# Substitutions in a nanobody against a YdhG-like domain-containing protein

The target, a YdhG-like domain-containing protein: MKSNTKVATSIDAYLEEVPEIPRKTLQKIRRTIRAAAPNATELISYQIPTFKQEYSLIAFAAFKNHCSVFTMSDAVMATLAKDLEPYDCKGITIHFPLDKALPAPLLKKIVQLRLVEDATRALTRDSKKKKK

The starting nanobody, numbered sequentially along its chain: QVQLQESGGGLEQAGDSLRLSCAASGLTSKSYSSGWFRQAPGKEREFVAYILSDGITTYYTNSVKGRFTISRDNAKNTVYLQMNSLKPEDTAVYYCARFNLTKLRVSPSSKFYWGQGTQVTVSS

Modelled complex:
């Protein structure tokens, strides 16, 4: 790695700077999220790959010794606690190996719950604007 | 034309149970997730429970987890909310909803189909 001041401006640019093994792992993560949330946009937020629909849905990153998915939801972590037992979880974050992506069915469930939460939050916003 | 028909609301005492039903027509059940929302007097409508289109994956708001169970019968195109250990704070109008997660857009309210609501009142 070269300079410590470079900040990626896209998920593609971020992934180009990730070592090959975690890069392939995160490419699988990205593909699964795209399939589950086809209307979400990709961006960099807080310096990491993020998917956004009405609000931020889910983010992911590579670190020195692991990769992470950020569910952004205590409710998601609680709802899927049994499915998440094999993984090291801290708060709203799921850690997984550099070379082994989260299983696609599990990640799809995470994204689907986040989409429900995103839509529910947006309904409250829209109800205020539409009627009142 | 999509129609959702809710039933099962009523007046109950705290600690009792109640089962809400929501039958749908004009939708394929495979494509839609289902949910229950509620609106108490003076409060905003809040989510209660969802069941995804797989008929297995469920989510609950924290205040009802362990007490309420959402389920669906695909053959009847009907979604249920089993409400056990009712509390006065469960008092609300309960709304049934259907939606397709892959068709949600910038304005998700336009992708929800809603029932008319059924009143649940829980006295202490």

All structures and binding outcomes here are computational predictions, and none has been measured.

1. What does Tyr59→Asp, in the binder's CDR2, do to the starting design?

Prediction: It is expected to diminish binding greatly. Tyr59 rests against target Thr79 and Leu113 and hydrogen-bonds to the backbone of target Lys109, whereas the candidate cannot be placed reliably on the target. A short, charged aspartate is probably a poor replacement for a ring covering nonpolar surface. The starting design remains the running best.

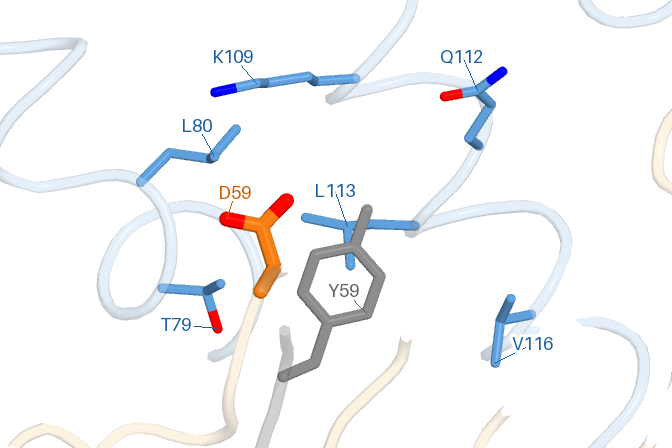
Tyr59→Asp near target Thr79, Lys109 and Leu113, with the old side chain gray, the new one orange and target residues blue. The close-ups each come from a single predicted structure, whose polar contacts are dashed; the text follows the consensus of the predictions, so the two can differ.

2. How does Pro108→Val, in the binder's CDR3, fare?

Prediction: The candidate scores above the starting design. Proline only grazes target Glu54, Leu123 and Asp126, while valine nestles against target Ala119, Ala122 and Leu123, a nonpolar helical patch that plausibly suits its branched side chain. The pose also shifts: binder Glu44 gains a hydrogen bond to target Ser127, and binder Phe37 leaves target Thr120. Val108 is carried forward.

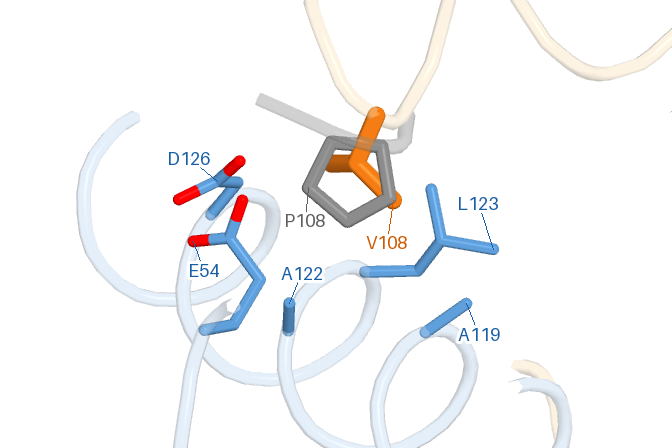
Pro108→Val beside target Ala119, Ala122 and Leu123.

3. What happens when the binder takes Thr58→Ser in CDR2 together with Val108→Ala in CDR3?

Prediction: The effect is negative. Binder position 58 only brushes target Thr79 with either side chain. Ala108 keeps contact with target Ala122 but gives up Ala119 and Leu123. Reduced coverage of that patch is the likelier cause, although the substitutions are not tested separately. Neither is kept.

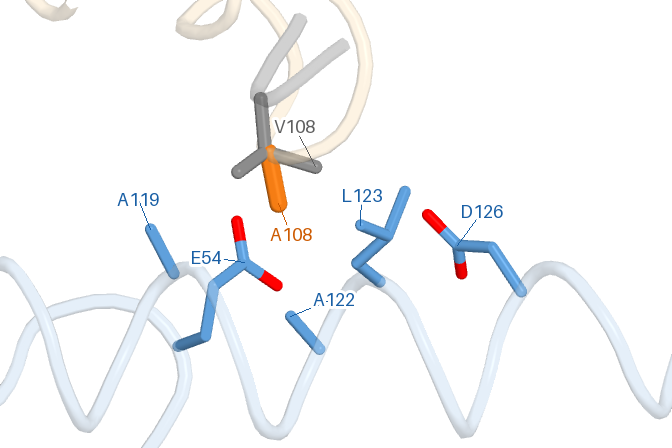
Val108→Ala beside target Ala119, Ala122 and Leu123.

4. How does a candidate with Leu101→Arg and Leu104→Val, both in CDR3, compare with the running best?

Prediction: It scores far below and is set aside. Binder Leu101 lies against target Leu115, Val116 and Ala119, and binder Leu104 against target Pro38. With both changed, no reliable pose emerges. A charge on nonpolar surface could be responsible, as could valine's shorter reach.

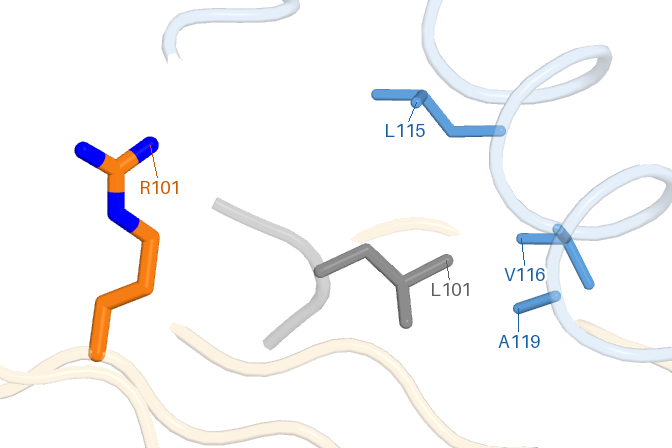
Leu101→Arg laid onto the earlier design's pose, with target Leu115, Val116 and Ala119.

5. What is the effect of Leu104→Tyr alone, in the binder's CDR3?

Prediction: Modelled binding diminishes. Leucine sits against target Pro38, but tyrosine only skims target Asn39 and Gln53, and binder Glu44 loses its hydrogen bond to target Ser127. The larger, stiffer ring may not fit where leucine does. Leu104 stays.

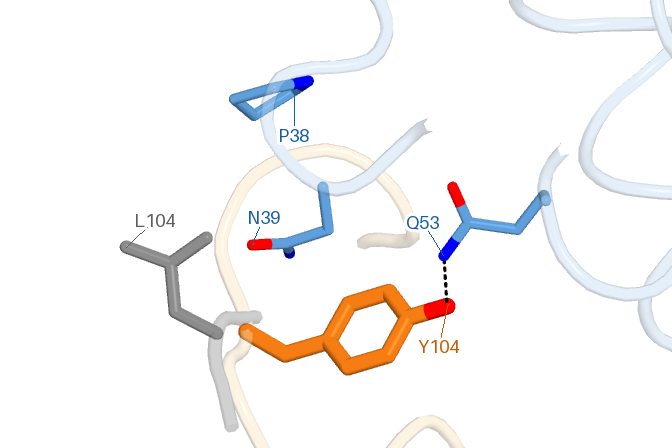
Leu104→Tyr with target Pro38, Asn39 and Gln53.

6. What follows from Thr102→Gly, in the same binder loop?

Prediction: This candidate scores below the running best. The backbone hydrogen bond to target Asn39 survives, but threonine's contact with target Pro38 goes. Binder Leu101 also parts from target Ala119, and binder Leu104 from target Pro38, suggesting that glycine loosens the loop. Thr102 is retained.

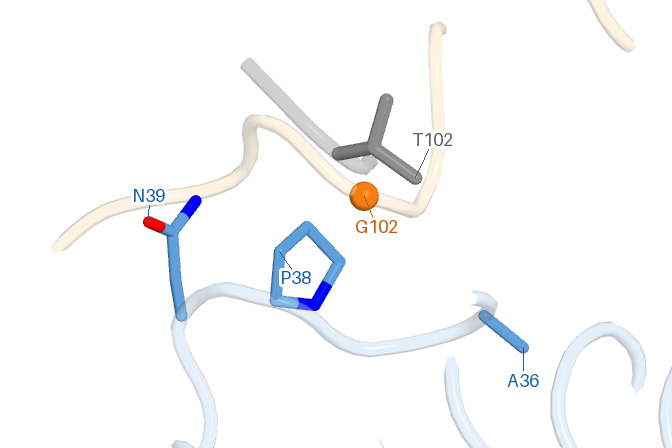
Thr102→Gly with target Ala36, Pro38 and Asn39.

7. How does the binder respond to Tyr50→Trp in CDR2 combined with Phe99→Tyr in CDR3?

Prediction: The pair is expected to boost binding greatly. Trp50 keeps the old tyrosine's contact with target Val116, but not its packing or backbone hydrogen bond at target Leu113. Where Phe99 touched target Val116, Tyr99 lies against target Leu115 and hydrogen-bonds to target Gln53, presumably through its added hydroxyl.

Elsewhere, binder Phe37, Phe47 and Leu52 gain contact with target Thr120, Val116 and Lys109 respectively, while binder Leu101 leaves target Leu115, Val116 and Ala119. The gain may come from this wider repacking, and neither substitution can take sole credit. Both join Val108 in the running best.

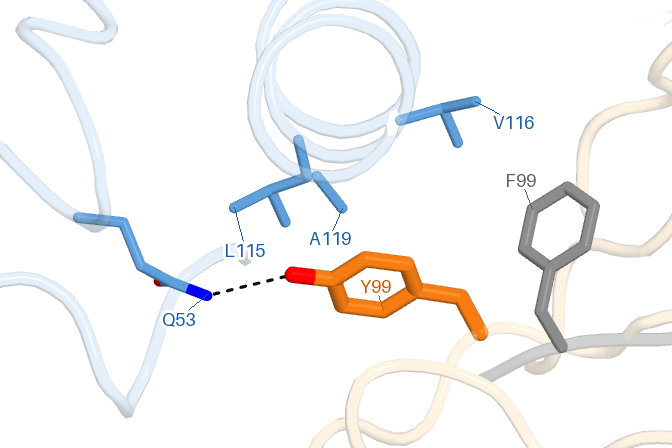
Phe99→Tyr with target Gln53, Leu115 and Val116.

8. What does Ser53→Gln do in the binder's CDR2?

Prediction: Its effect is negative. Serine hydrogen-bonds to target Gln112, while glutamine finds no lasting partner, perhaps because it is too long for the gap. Binder Tyr99 also loses contact with target Leu115, and binder Thr102 its backbone hydrogen bond to target Asn39. Ser53 stays.

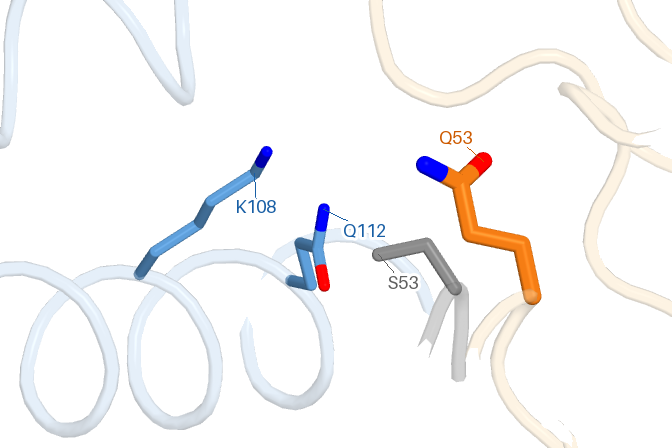
Ser53→Gln with target Lys108 and Gln112.

9. Where does Thr102→Val, in CDR3, leave the binder?

Prediction: It scores about level with the running best. Valine has nearly threonine's shape and preserves the backbone hydrogen bond to target Asn39, so the threonine hydroxyl appears dispensable. The substitution is not adopted.

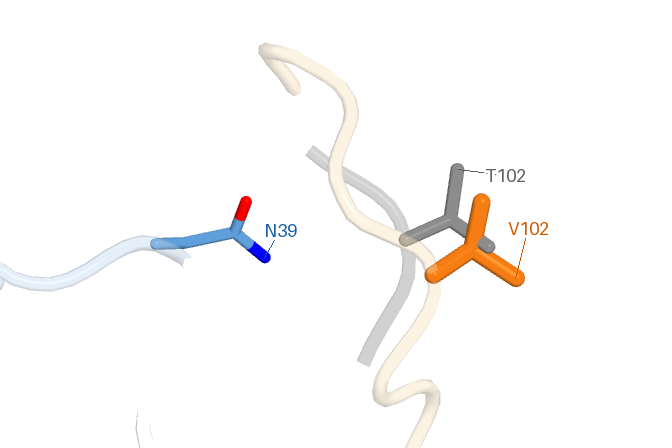
Thr102→Val beside target Asn39.

10. What about Thr102→Gln at the same binder position?

Prediction: The effect is roughly neutral. Glutamine makes only glancing contact with target Asn39, so the backbone hydrogen bond it gives up seems to matter little. Together with the valine and glycine candidates, this suggests that having a side chain matters more than its identity, though glycine was tried in an earlier design. Thr102 remains.

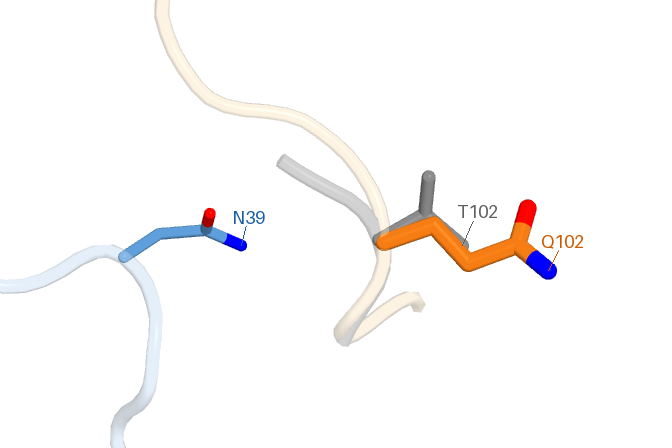
Thr102→Gln beside target Asn39.

11. How does Lys111→Arg, in the binder's CDR3, compare with the running best?

Prediction: It boosts modelled binding. Lysine has only faint contact with target Asn39, Gln53, Glu54 and Ala119. Arginine forms a salt bridge with target Glu54 and leans on target Ala119. Since the charge is unchanged, its longer reach and broad guanidinium group probably make the difference. Arg111 is carried forward.

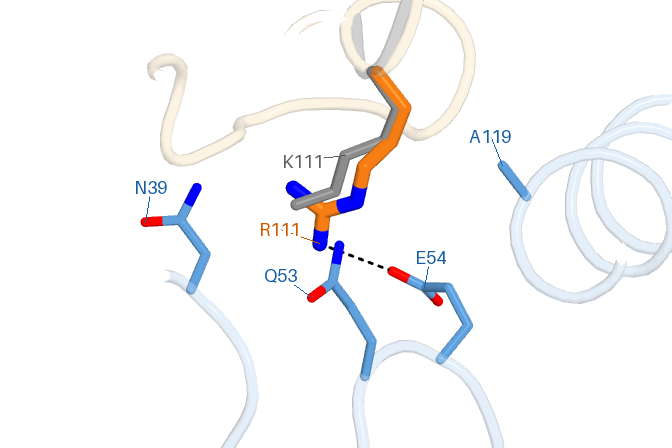
Lys111→Arg with target Asn39, Gln53, Glu54 and Ala119.

12. What comes of pairing Thr57→Val in CDR2 with Tyr99→Thr in CDR3?

Prediction: The effect is strongly negative. Binder Val57 settles against target Leu80 and Lys109, which threonine hardly reached. Binder Thr99, however, holds no stable contact, forfeiting the hydrogen bond to target Gln53 and the packing against target Leu115. Backbone hydrogen bonds from binder Ser53 to target Gln112 and binder Leu101 to target Asn39 also disappear. Losing the ring looks the likelier cause, but this pair cannot establish it. Both substitutions are dropped.

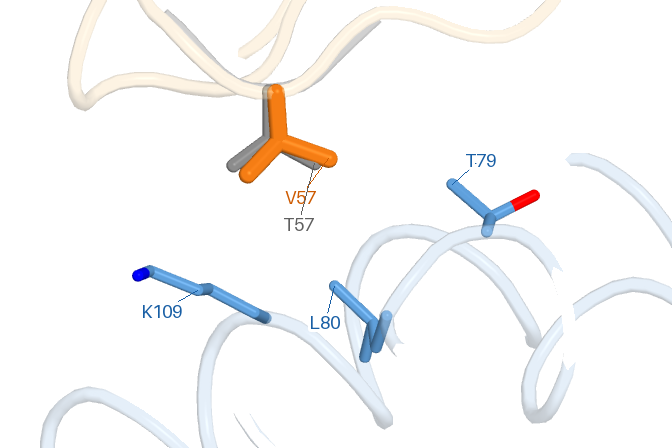
Thr57→Val with target Thr79, Leu80 and Lys109.

13. How do the neighbouring CDR3 substitutions Arg111→Tyr and Phe112→Gln fare together?

Prediction: The candidate scores far below the running best. Binder Tyr111 still touches target Ala119 and hydrogen-bonds to target Thr120 and the backbone of Val116, but the salt bridge to target Glu54 is gone. Binder Phe112 covered target Ala119 and Leu123, whereas Gln112 makes no persistent contact. The new hydrogen bonds apparently cannot repay the lost charge pair and aromatic packing, though each substitution's share is unknown. Neither is kept.

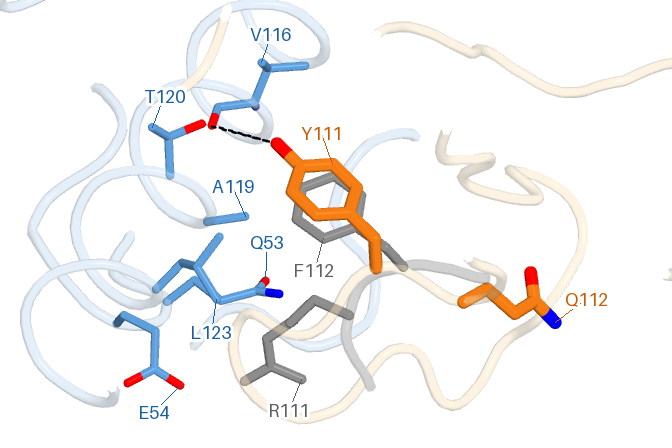
Arg111→Tyr and Phe112→Gln with target Glu54, Val116, Ala119, Thr120 and Leu123.

14. What does Tyr99→Ile do on its own in the binder's CDR3?

Prediction: Computed binding diminishes sharply. Isoleucine merely grazes target Ala119, replacing neither the hydrogen bond to target Gln53 nor the contact with target Leu115. Binder Phe47 and Leu52 also slip off target Val116 and Lys109 respectively. Nonpolar character alone seems insufficient here, and the ring's reach, its hydroxyl or both probably matter. Tyr99 stays.

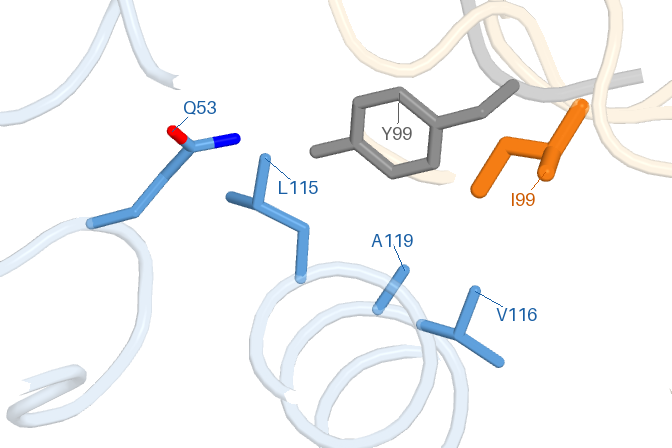
Tyr99→Ile with target Gln53, Leu115 and Ala119.

15. What is the result of Thr57→Asp in CDR2 alongside Val108→Leu in CDR3?

Prediction: The pair has a large negative effect. Binder Asp57 turns a faint contact with target Lys109 into a salt bridge, but sits near the like charge of target Asp83. Meanwhile, binder Asp54 loses its own bridge to that lysine, and binder Ser31 its hydrogen bond to target Lys108. Binder Leu108 meets target Glu54, Ala119, Ala122 and Leu123 just as valine does, so its contacts offer no explanation. Charge repulsion or extra bulk could contribute. The running best is unchanged.

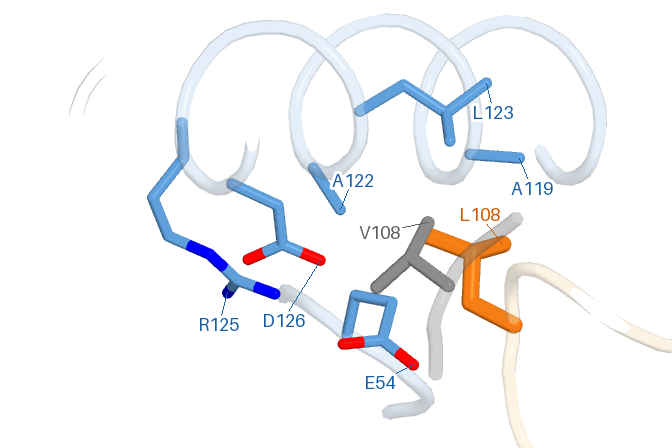
Val108→Leu with target Glu54, Ala119, Ala122 and Leu123.

16. How does a candidate carrying Asp54→Tyr in CDR2 and Val108→Arg in CDR3 perform?

Prediction: It scores far below the running best. Binder Tyr54 touches target Lys108 but gives up the salt bridge to target Lys109. Binder Arg108 forms a salt bridge with target Glu54, yet abandons target Ala119, Ala122 and Leu123 and approaches the positive charge of target Arg125. Either exchange could be costly, and neither is carried forward.

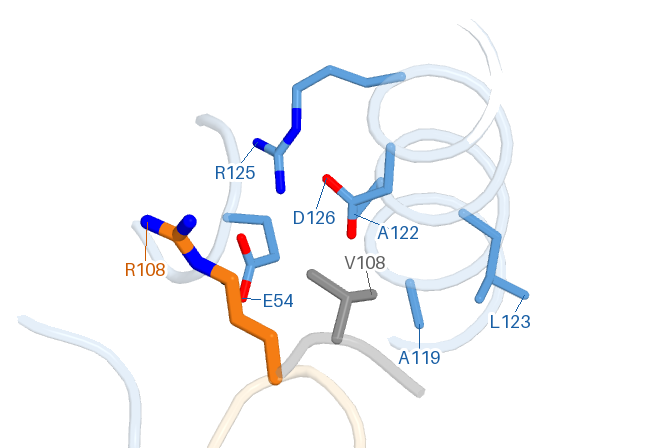
Val108→Arg with target Glu54, Ala119, Ala122, Leu123 and Arg125.

The best design overall combines Tyr50→Trp, Phe99→Tyr, Pro108→Val and Lys111→Arg. It scores far above the starting nanobody, and its interface is predicted with confidence.

Its sequence: QVQLQESGGGLEQAGDSLRLSCAASGLTSKSYSSGWFRQAPGKEREFVAWILSDGITTYYTNSVKGRFTISRDNAKNTVYLQMNSLKPEDTAVYYCARYNLTKLRVSVSSRFYWGQGTQVTVSS

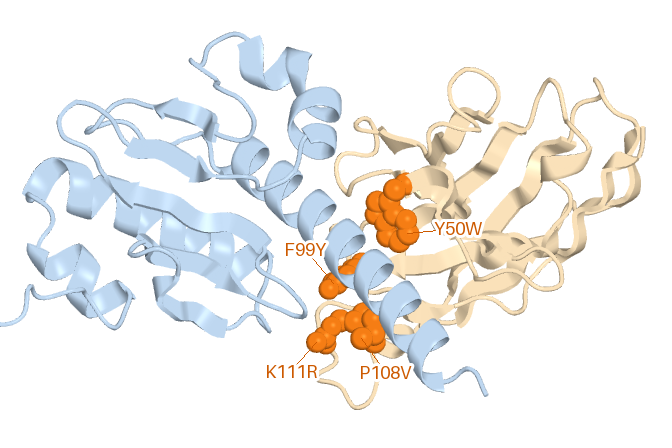
The whole final complex, with the target pale blue, the binder pale orange and side chains that differ from the start as orange spheres.

Against this target, the predictions favor nonpolar coverage of the helical surface from target Leu113 to Leu123. Binder Leu52 and Tyr59 cover target Leu113, binder Phe47 and Trp50 meet target Val116, and binder Val108 and Phe112 share target Ala119 and Leu123. A compact, branched valine fares best at binder position 108, although only its comparison with proline is isolated. The evidence for Trp50 and Phe112 comes from paired substitutions.

Around that surface, they favor polar side chains of suitable reach: tyrosine at binder position 99 for target Gln53, arginine at 111 for target Glu54, a small serine at 53 for target Gln112 and, less certainly, aspartate at 54 for target Lys109. Binder position 104 prefers leucine to tyrosine, while 102 accepts threonine, valine or glutamine.

The predictions argue against replacing the binder's rings at 59 and 99 with smaller side chains, and against glycine at 102. More tentatively, they disfavor charges on the nonpolar patches or near like charges, such as target Asp83 for an acid and target Arg125 for a base. A new hydrogen bond or salt bridge is best judged alongside the contacts lost in making it.